Designing a nanobody against a Pseudomonas cation transporter

Target, the cation transporter: MRLHELPLAVQAGQVKSLELISLEGGTYILTAVTAGNPLSVKDDNGVVLRLRSVEHARDLLQGVPELPFQLVHAEAHDQMCGMPPAASEPLRVPIAMRSAW

Starting nanobody, numbered sequentially along its chain: QVQLVESGGGSVQPGESLRLSCQASGRNIKIIEDAWYRQAPGKQRELVARIMILGSTYYGDSAWGRFTISRDNTRNTVYLQMTSLNVEDTAVYYCNGDILDYDSGPLVQDYWGRGTQVTVSS

The two are predicted to dock like this:
């Protein structure tokens, strides 16, 4: 799903939530969760958008109606920090879609 | 630089199976999304299967129920298991990847393999 398509898809109720997926090296990607499978948010060339921070994502999403927004950690590092061996399922944390300021 | 290399193509008879492989080369890469596309003579290229970074998969109409995409993240390799092949599956199959090369630039880039031929004939 391209970024410019996202506002209409949200308004039409086709997108249930957004996930910001945290990768190694301070890199994030954005996924739209639909009734079907999740879709990566892409640029106008069809390439997955690389985001630099949560605030960068919020800046790009200013034109998108508010909906549930989660930070997802794709890394297994929290499993290595002395926590019990969990399933390989990623940790999801609700976050605000708008900056406080 | 990053290269995608397909293997496993060949000639088979209707009803047989093939497994295609695509390996991404590179020192410091993260594969965000992998896909298989195909193009038969005289047709437009079509999506066969896609696998997302968190493991969700989806399939084009022509592949649904017969083909399975999977990935080995430790080898940066994506697979397409094709079963119940028929003559209409004859095409060049292309590996496609959206890949972040931490050594190159700030953007995820789109990479394509050169393709591997699959021929289904009696």

All structures and binding outcomes here are computed predictions, not laboratory measurements.

1. In the starting design, the first template, binder Tyr102 rests against target Glu24 and hydrogen-bonds to its backbone, while binder Pro106's backbone hydrogen-bonds to target Arg50. What does Y102L+P106D mean for binding? Result: Greatly reduced predicted binding. No reliable pose emerges, and the two changes' effects cannot be separated.

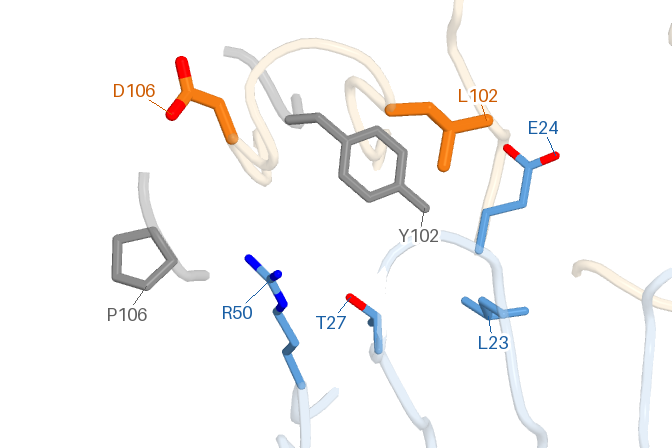
Y102L+P106D overlaid on the template's pose, with old side chains gray, new ones orange, and target residues, including Glu24 and Arg50, blue. Dashes in these pictures mark polar contacts in a single prediction; the description keeps to bonds found in a majority of the models.

2. Binder Met52 touches target Leu39 and Ser40; binder Asp101 has no stable target partner. Does M52L+D101N weaken the interaction? Result: No, the predicted interaction tightens, and this candidate becomes the template. Leu52 meets target Pro38, and Asn101 remains unengaged. Binder Asp98 trades its salt bridge with target Lys42 for a hydrogen bond to target Val48's backbone, binder Pro106 settles against target Arg50, and binder Lys30 leaves target Leu23. Either change could drive this rearrangement.

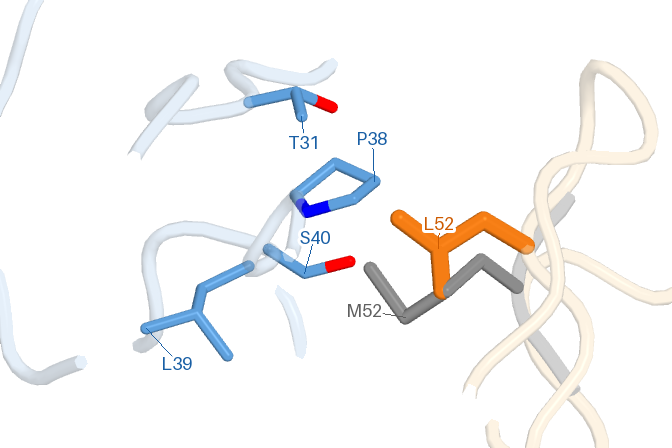
M52L beside target Pro38, Leu39 and Ser40.

3. Binder Ile32 lies against target Ile29 and Val48, while binder Glu33 hydrogen-bonds to target Ser40 and forms a salt bridge with target Lys42. Does I32T+E33F affect binding? Result: It seems to: predicted binding weakens sharply. The nanobody has no dependable placement. Putting a polar group on a hydrophobic patch and removing a charge pair could both contribute.

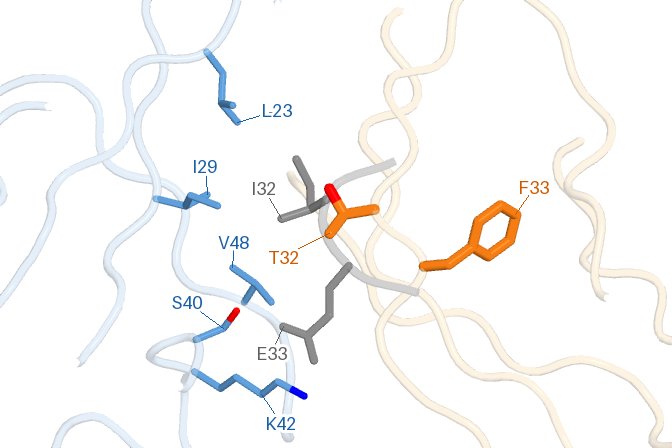
I32T+E33F with target Ile29, Ser40, Lys42 and Val48.

4. Binder Tyr102 engages target Glu24, and binder Val108 touches target Val47. Does Y102L+V108P bind more tightly than the template? Result: No; modelled binding is much weaker. The pose is uncertain. Leucine lacks tyrosine's hydroxyl, and proline may distort the binder's CDR3 loop.

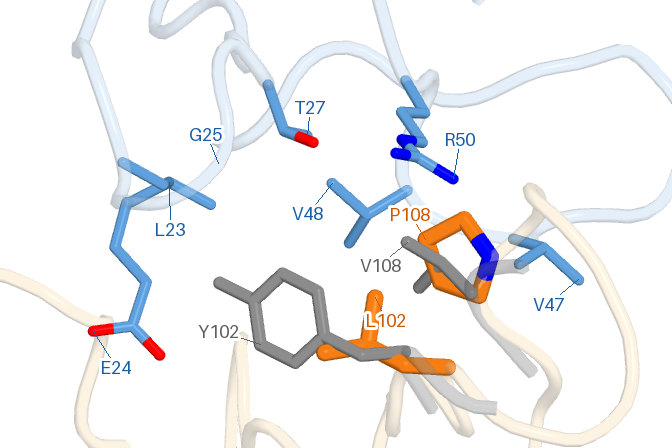
Y102L+V108P near target Glu24, Val47 and Val48.

5. Binder Tyr58 leans on target Asn37, and binder Leu100 on target Thr27. Is Y58W+L100P at least as good as the template? Result: No, it is predicted to fall far short. No convincing complex forms in the model. Tryptophan may be too bulky, or proline may bend CDR3 unfavorably.

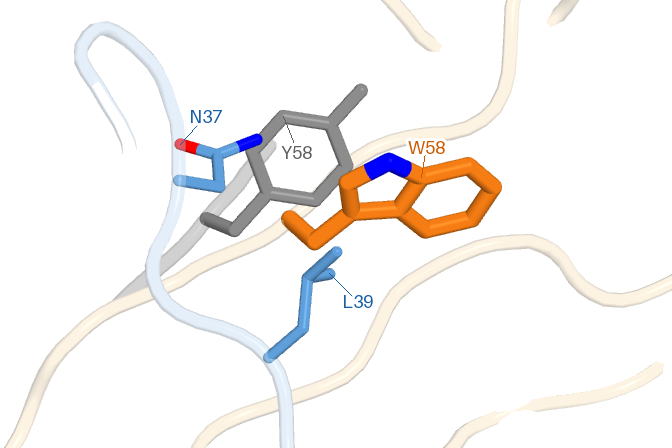
Y58W beside target Asn37 and Leu39.

6. In this template, binder Lys30 forms a salt bridge with target Asp78, and binder Gln109 grazes target Val47. How would K30H+Q109Y change the interaction? Result: It would be expected to weaken it. His30 only brushes target Leu23 and Glu75, and Tyr109 finds no lasting contact. The lost charge pair may matter, although Lys30's partner varies between models.

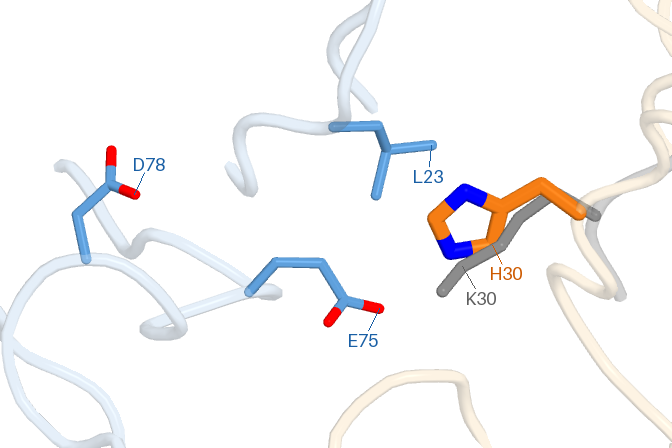
K30H with target Leu23, Glu75 and Asp78.

7. Binder Val108, in CDR3, sits against target Val47. What is the consequence of V108L? Result: Enhanced predicted binding, making this candidate the template. Leu108 contacts target Val48 and Arg50. Its longer hydrophobic side chain probably fills the space beside them better.

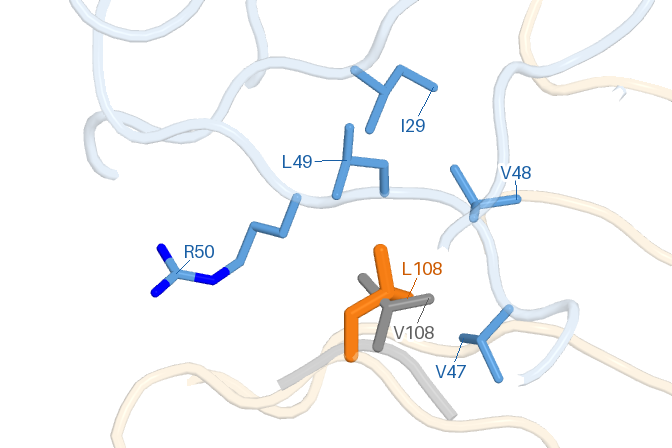
V108L among target Val47, Val48 and Arg50.

8. Binder Leu100 contacts target Thr27, and binder Pro106 rests on target Arg50. Does L100G+P106S weaken the interaction? Result: Yes, the prediction is far weaker. No clear binding arrangement remains. Both changes remove nonpolar surface and add backbone freedom, which may leave CDR3 too loose.

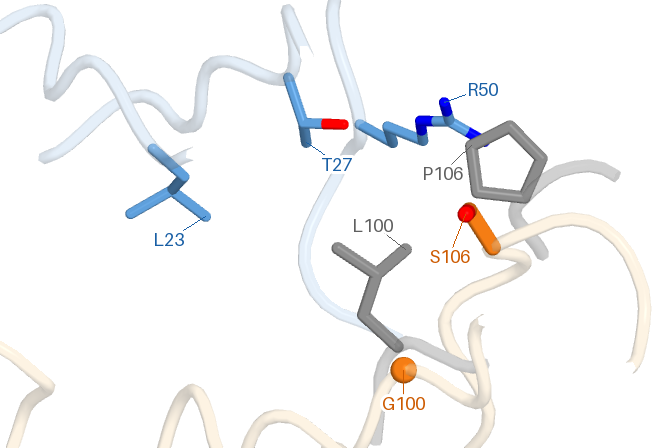
L100G+P106S near target Leu23, Thr27 and Arg50.

9. Binder Ser56 touches target Pro38, while binder Leu108 fits against target Val48 and Arg50. Does S56D+L108Y make a difference? Result: Apparently so: computed binding drops steeply. There is no trustworthy pose to inspect, but a charge beside the nonpolar proline or an oversized ring at binder position 108 could be responsible.

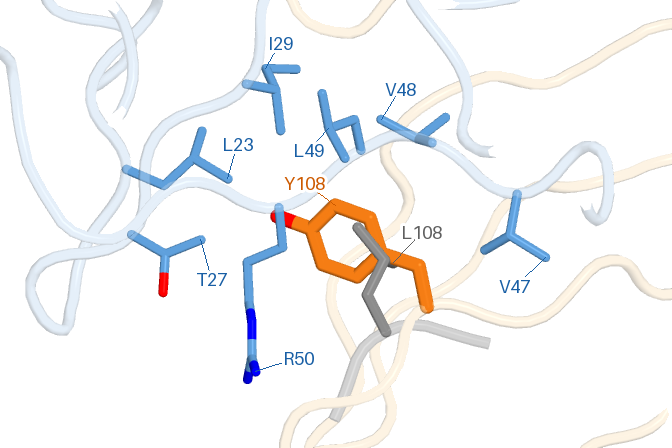
L108Y with target Ile29, Val48 and Arg50.

10. Binder Thr57, in CDR2, only skims target Asn37. Does T57R bind more tightly than the template? Result: No, predicted binding is essentially unchanged, so the template stays. Arg57 makes the same marginal contact, suggesting that this side chain contributes little.

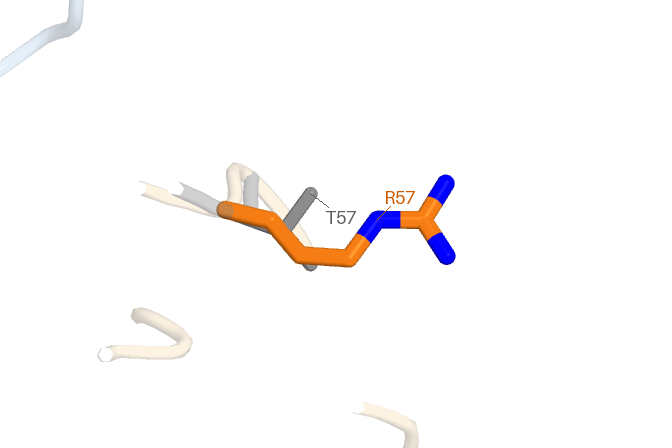
T57R, with no target residue near enough to draw.

11. Binder Tyr102 lies along target Glu24 and hydrogen-bonds to its backbone. Does Y102I meet the standard set by the template? Result: Yes, it roughly matches it in the prediction, but is not carried forward. Ile102 only grazes target Glu24 and Gly25. The hydrogen bond thus seems dispensable, casting suspicion on P106D and V108P in candidates 1 and 4, though those placed leucine here.

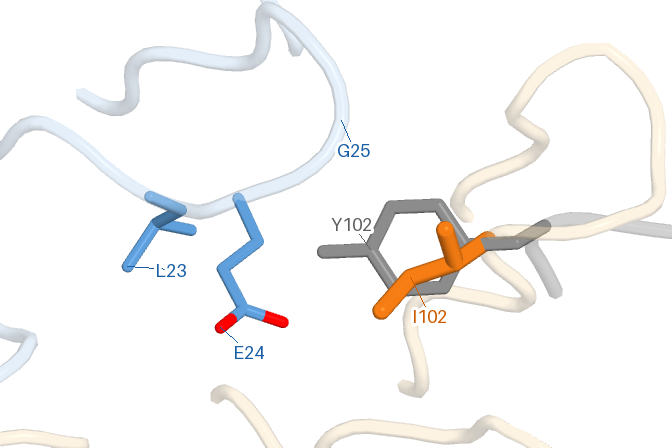
Y102I beside target Leu23, Glu24 and Gly25.

12. The binder's own Arg50 sits near target Lys42, another positive charge, and binder Tyr58 contacts target Asn37. How would R50H+Y58L alter the interaction? Result: It is predicted to leave it about the same, and the template stands. His50 has no consistent target contact, Leu58 still meets target Asn37, and binder Asp110 loses touch with target Val47. Any relief of repulsion may be small or offset.

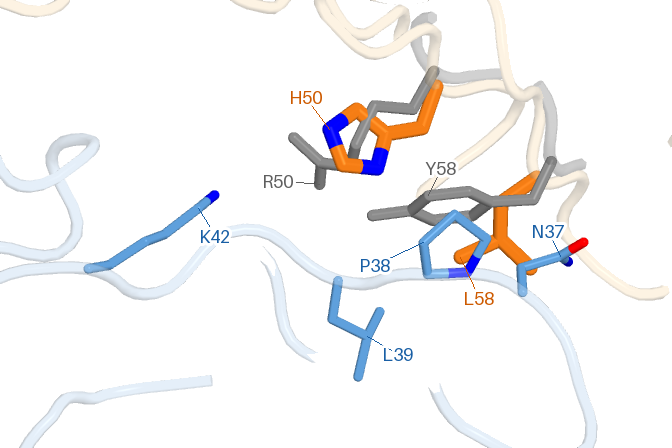
R50H+Y58L near target Asn37 and Lys42.

13. Binder Tyr58 touches target Asn37; binder Asp98 nestles against target Val47 and Val48, hydrogen-bonding to the latter's backbone. What does Y58F+D98E do to binding? Result: Greatly reduced binding is predicted. Both new residues keep those contacts, but binder Glu33 loses target Val48 and binder Asp110 loses target Val47. The longer glutamate might displace its neighbors, though the contacts hardly explain so large a drop.

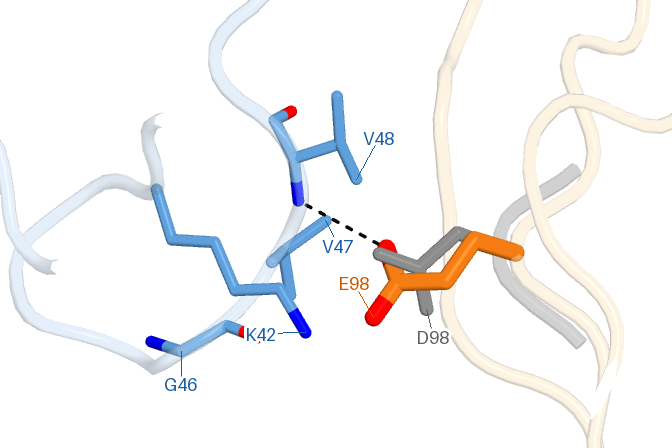
D98E with target Lys42, Val47 and Val48.

14. Binder Ile53 rests on target Leu23 and Ile29, and binder Thr57 brushes target Asn37. Does I53Y+T57A weaken the interaction? Result: No, the modelled interaction tightens, and this candidate becomes the template. Tyr53 keeps both partners and adds target Ile21 and Ala74, while Ala57 makes no regular contact. The ring plausibly covers this hydrophobic patch more fully, although neither change is tested alone.

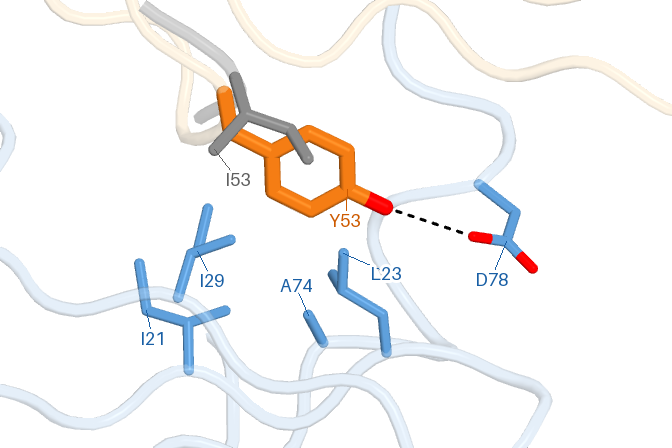
I53Y among target Ile21, Leu23, Ile29 and Ala74.

15. Binder Asp98 contacts target Val47 and Val48, with a hydrogen bond to the latter's backbone, and binder Gln109 lightly touches target Val47. Does D98L+Q109L affect binding? Result: It appears to: predicted binding is far weaker. The nanobody cannot be placed with confidence. Leucine's side chain cannot supply Asp98's hydrogen bond, a possible cause.

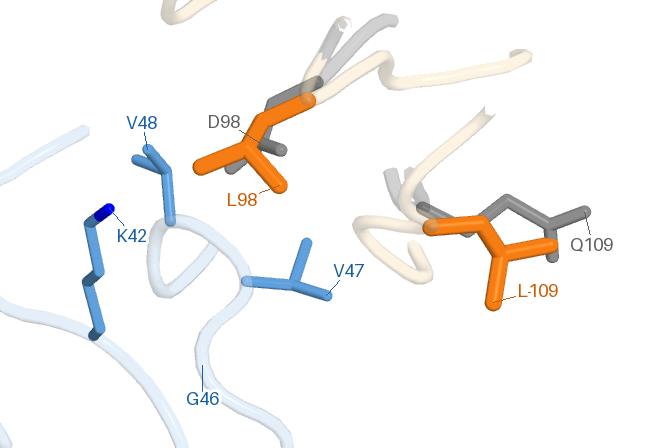
D98L+Q109L overlaid on the template's pose, near target Lys42, Val47 and Val48.

16. Binder Leu108 lies against target Val48 and Arg50. Does L108Q bind more tightly than the template? Result: No; predicted binding is weaker. Gln108 touches target Val47 and Arg50 and hydrogen-bonds to that arginine and to target Val48's backbone. However, binder Pro106 and Asp110 lose their packing against target Arg50 and Val47, respectively. The new hydrogen bonds apparently do not repay the lost nonpolar fit.

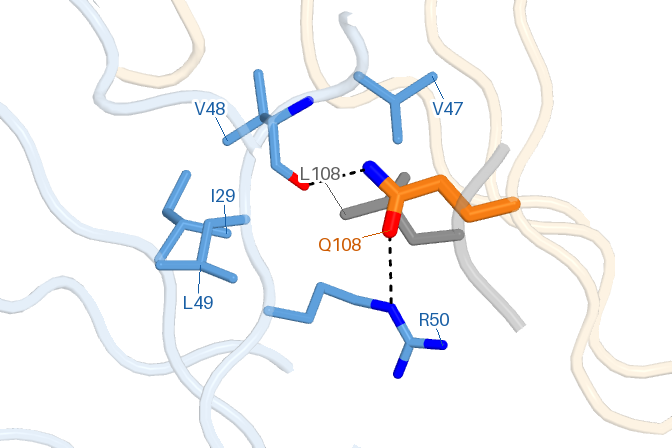
L108Q beside target Val47, Val48 and Arg50.

The best design overall is candidate 14, which carries M52L+I53Y+T57A+D101N+V108L. It has a confidently modelled interface and is predicted to bind far better than the starting nanobody.

Final sequence: QVQLVESGGGSVQPGESLRLSCQASGRNIKIIEDAWYRQAPGKQRELVARILYLGSAYYGDSAWGRFTISRDNTRNTVYLQMTSLNVEDTAVYYCNGDILNYDSGPLLQDYWGRGTQVTVSS

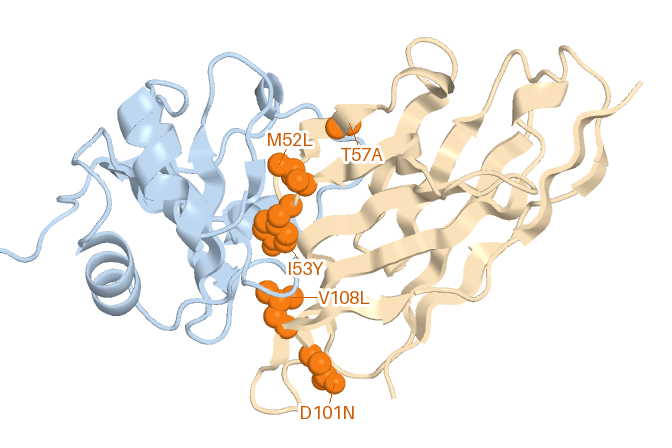
The final complex, with the target pale blue, the binder pale orange, and side chains that differ from the start as orange spheres.

What does this target want from a binder? The predictions favor hydrophobic coverage of two areas: leucine at binder position 108 against target Val48 and Arg50, and probably tyrosine at binder position 53 over target Ile21, Leu23, Ile29 and Ala74. Binder Ile32, Leu52, Leu54, Leu100 and Pro106 supply the surrounding nonpolar contacts. The predictions also favor keeping two acidic binder residues, Glu33 for target Ser40 and Lys42, and Asp98 for target Val48's backbone, though that evidence comes from paired changes.

Binder positions 57 and 102 appear more forgiving, and position 58 accepts leucine alongside R50H. The predictions disfavor polar glutamine at 108, even with its added hydrogen bonds. With less certainty about the individual cause, they also argue against introducing proline or glycine at 100, putting proline or tyrosine at 108, and replacing Pro106 or Asp98.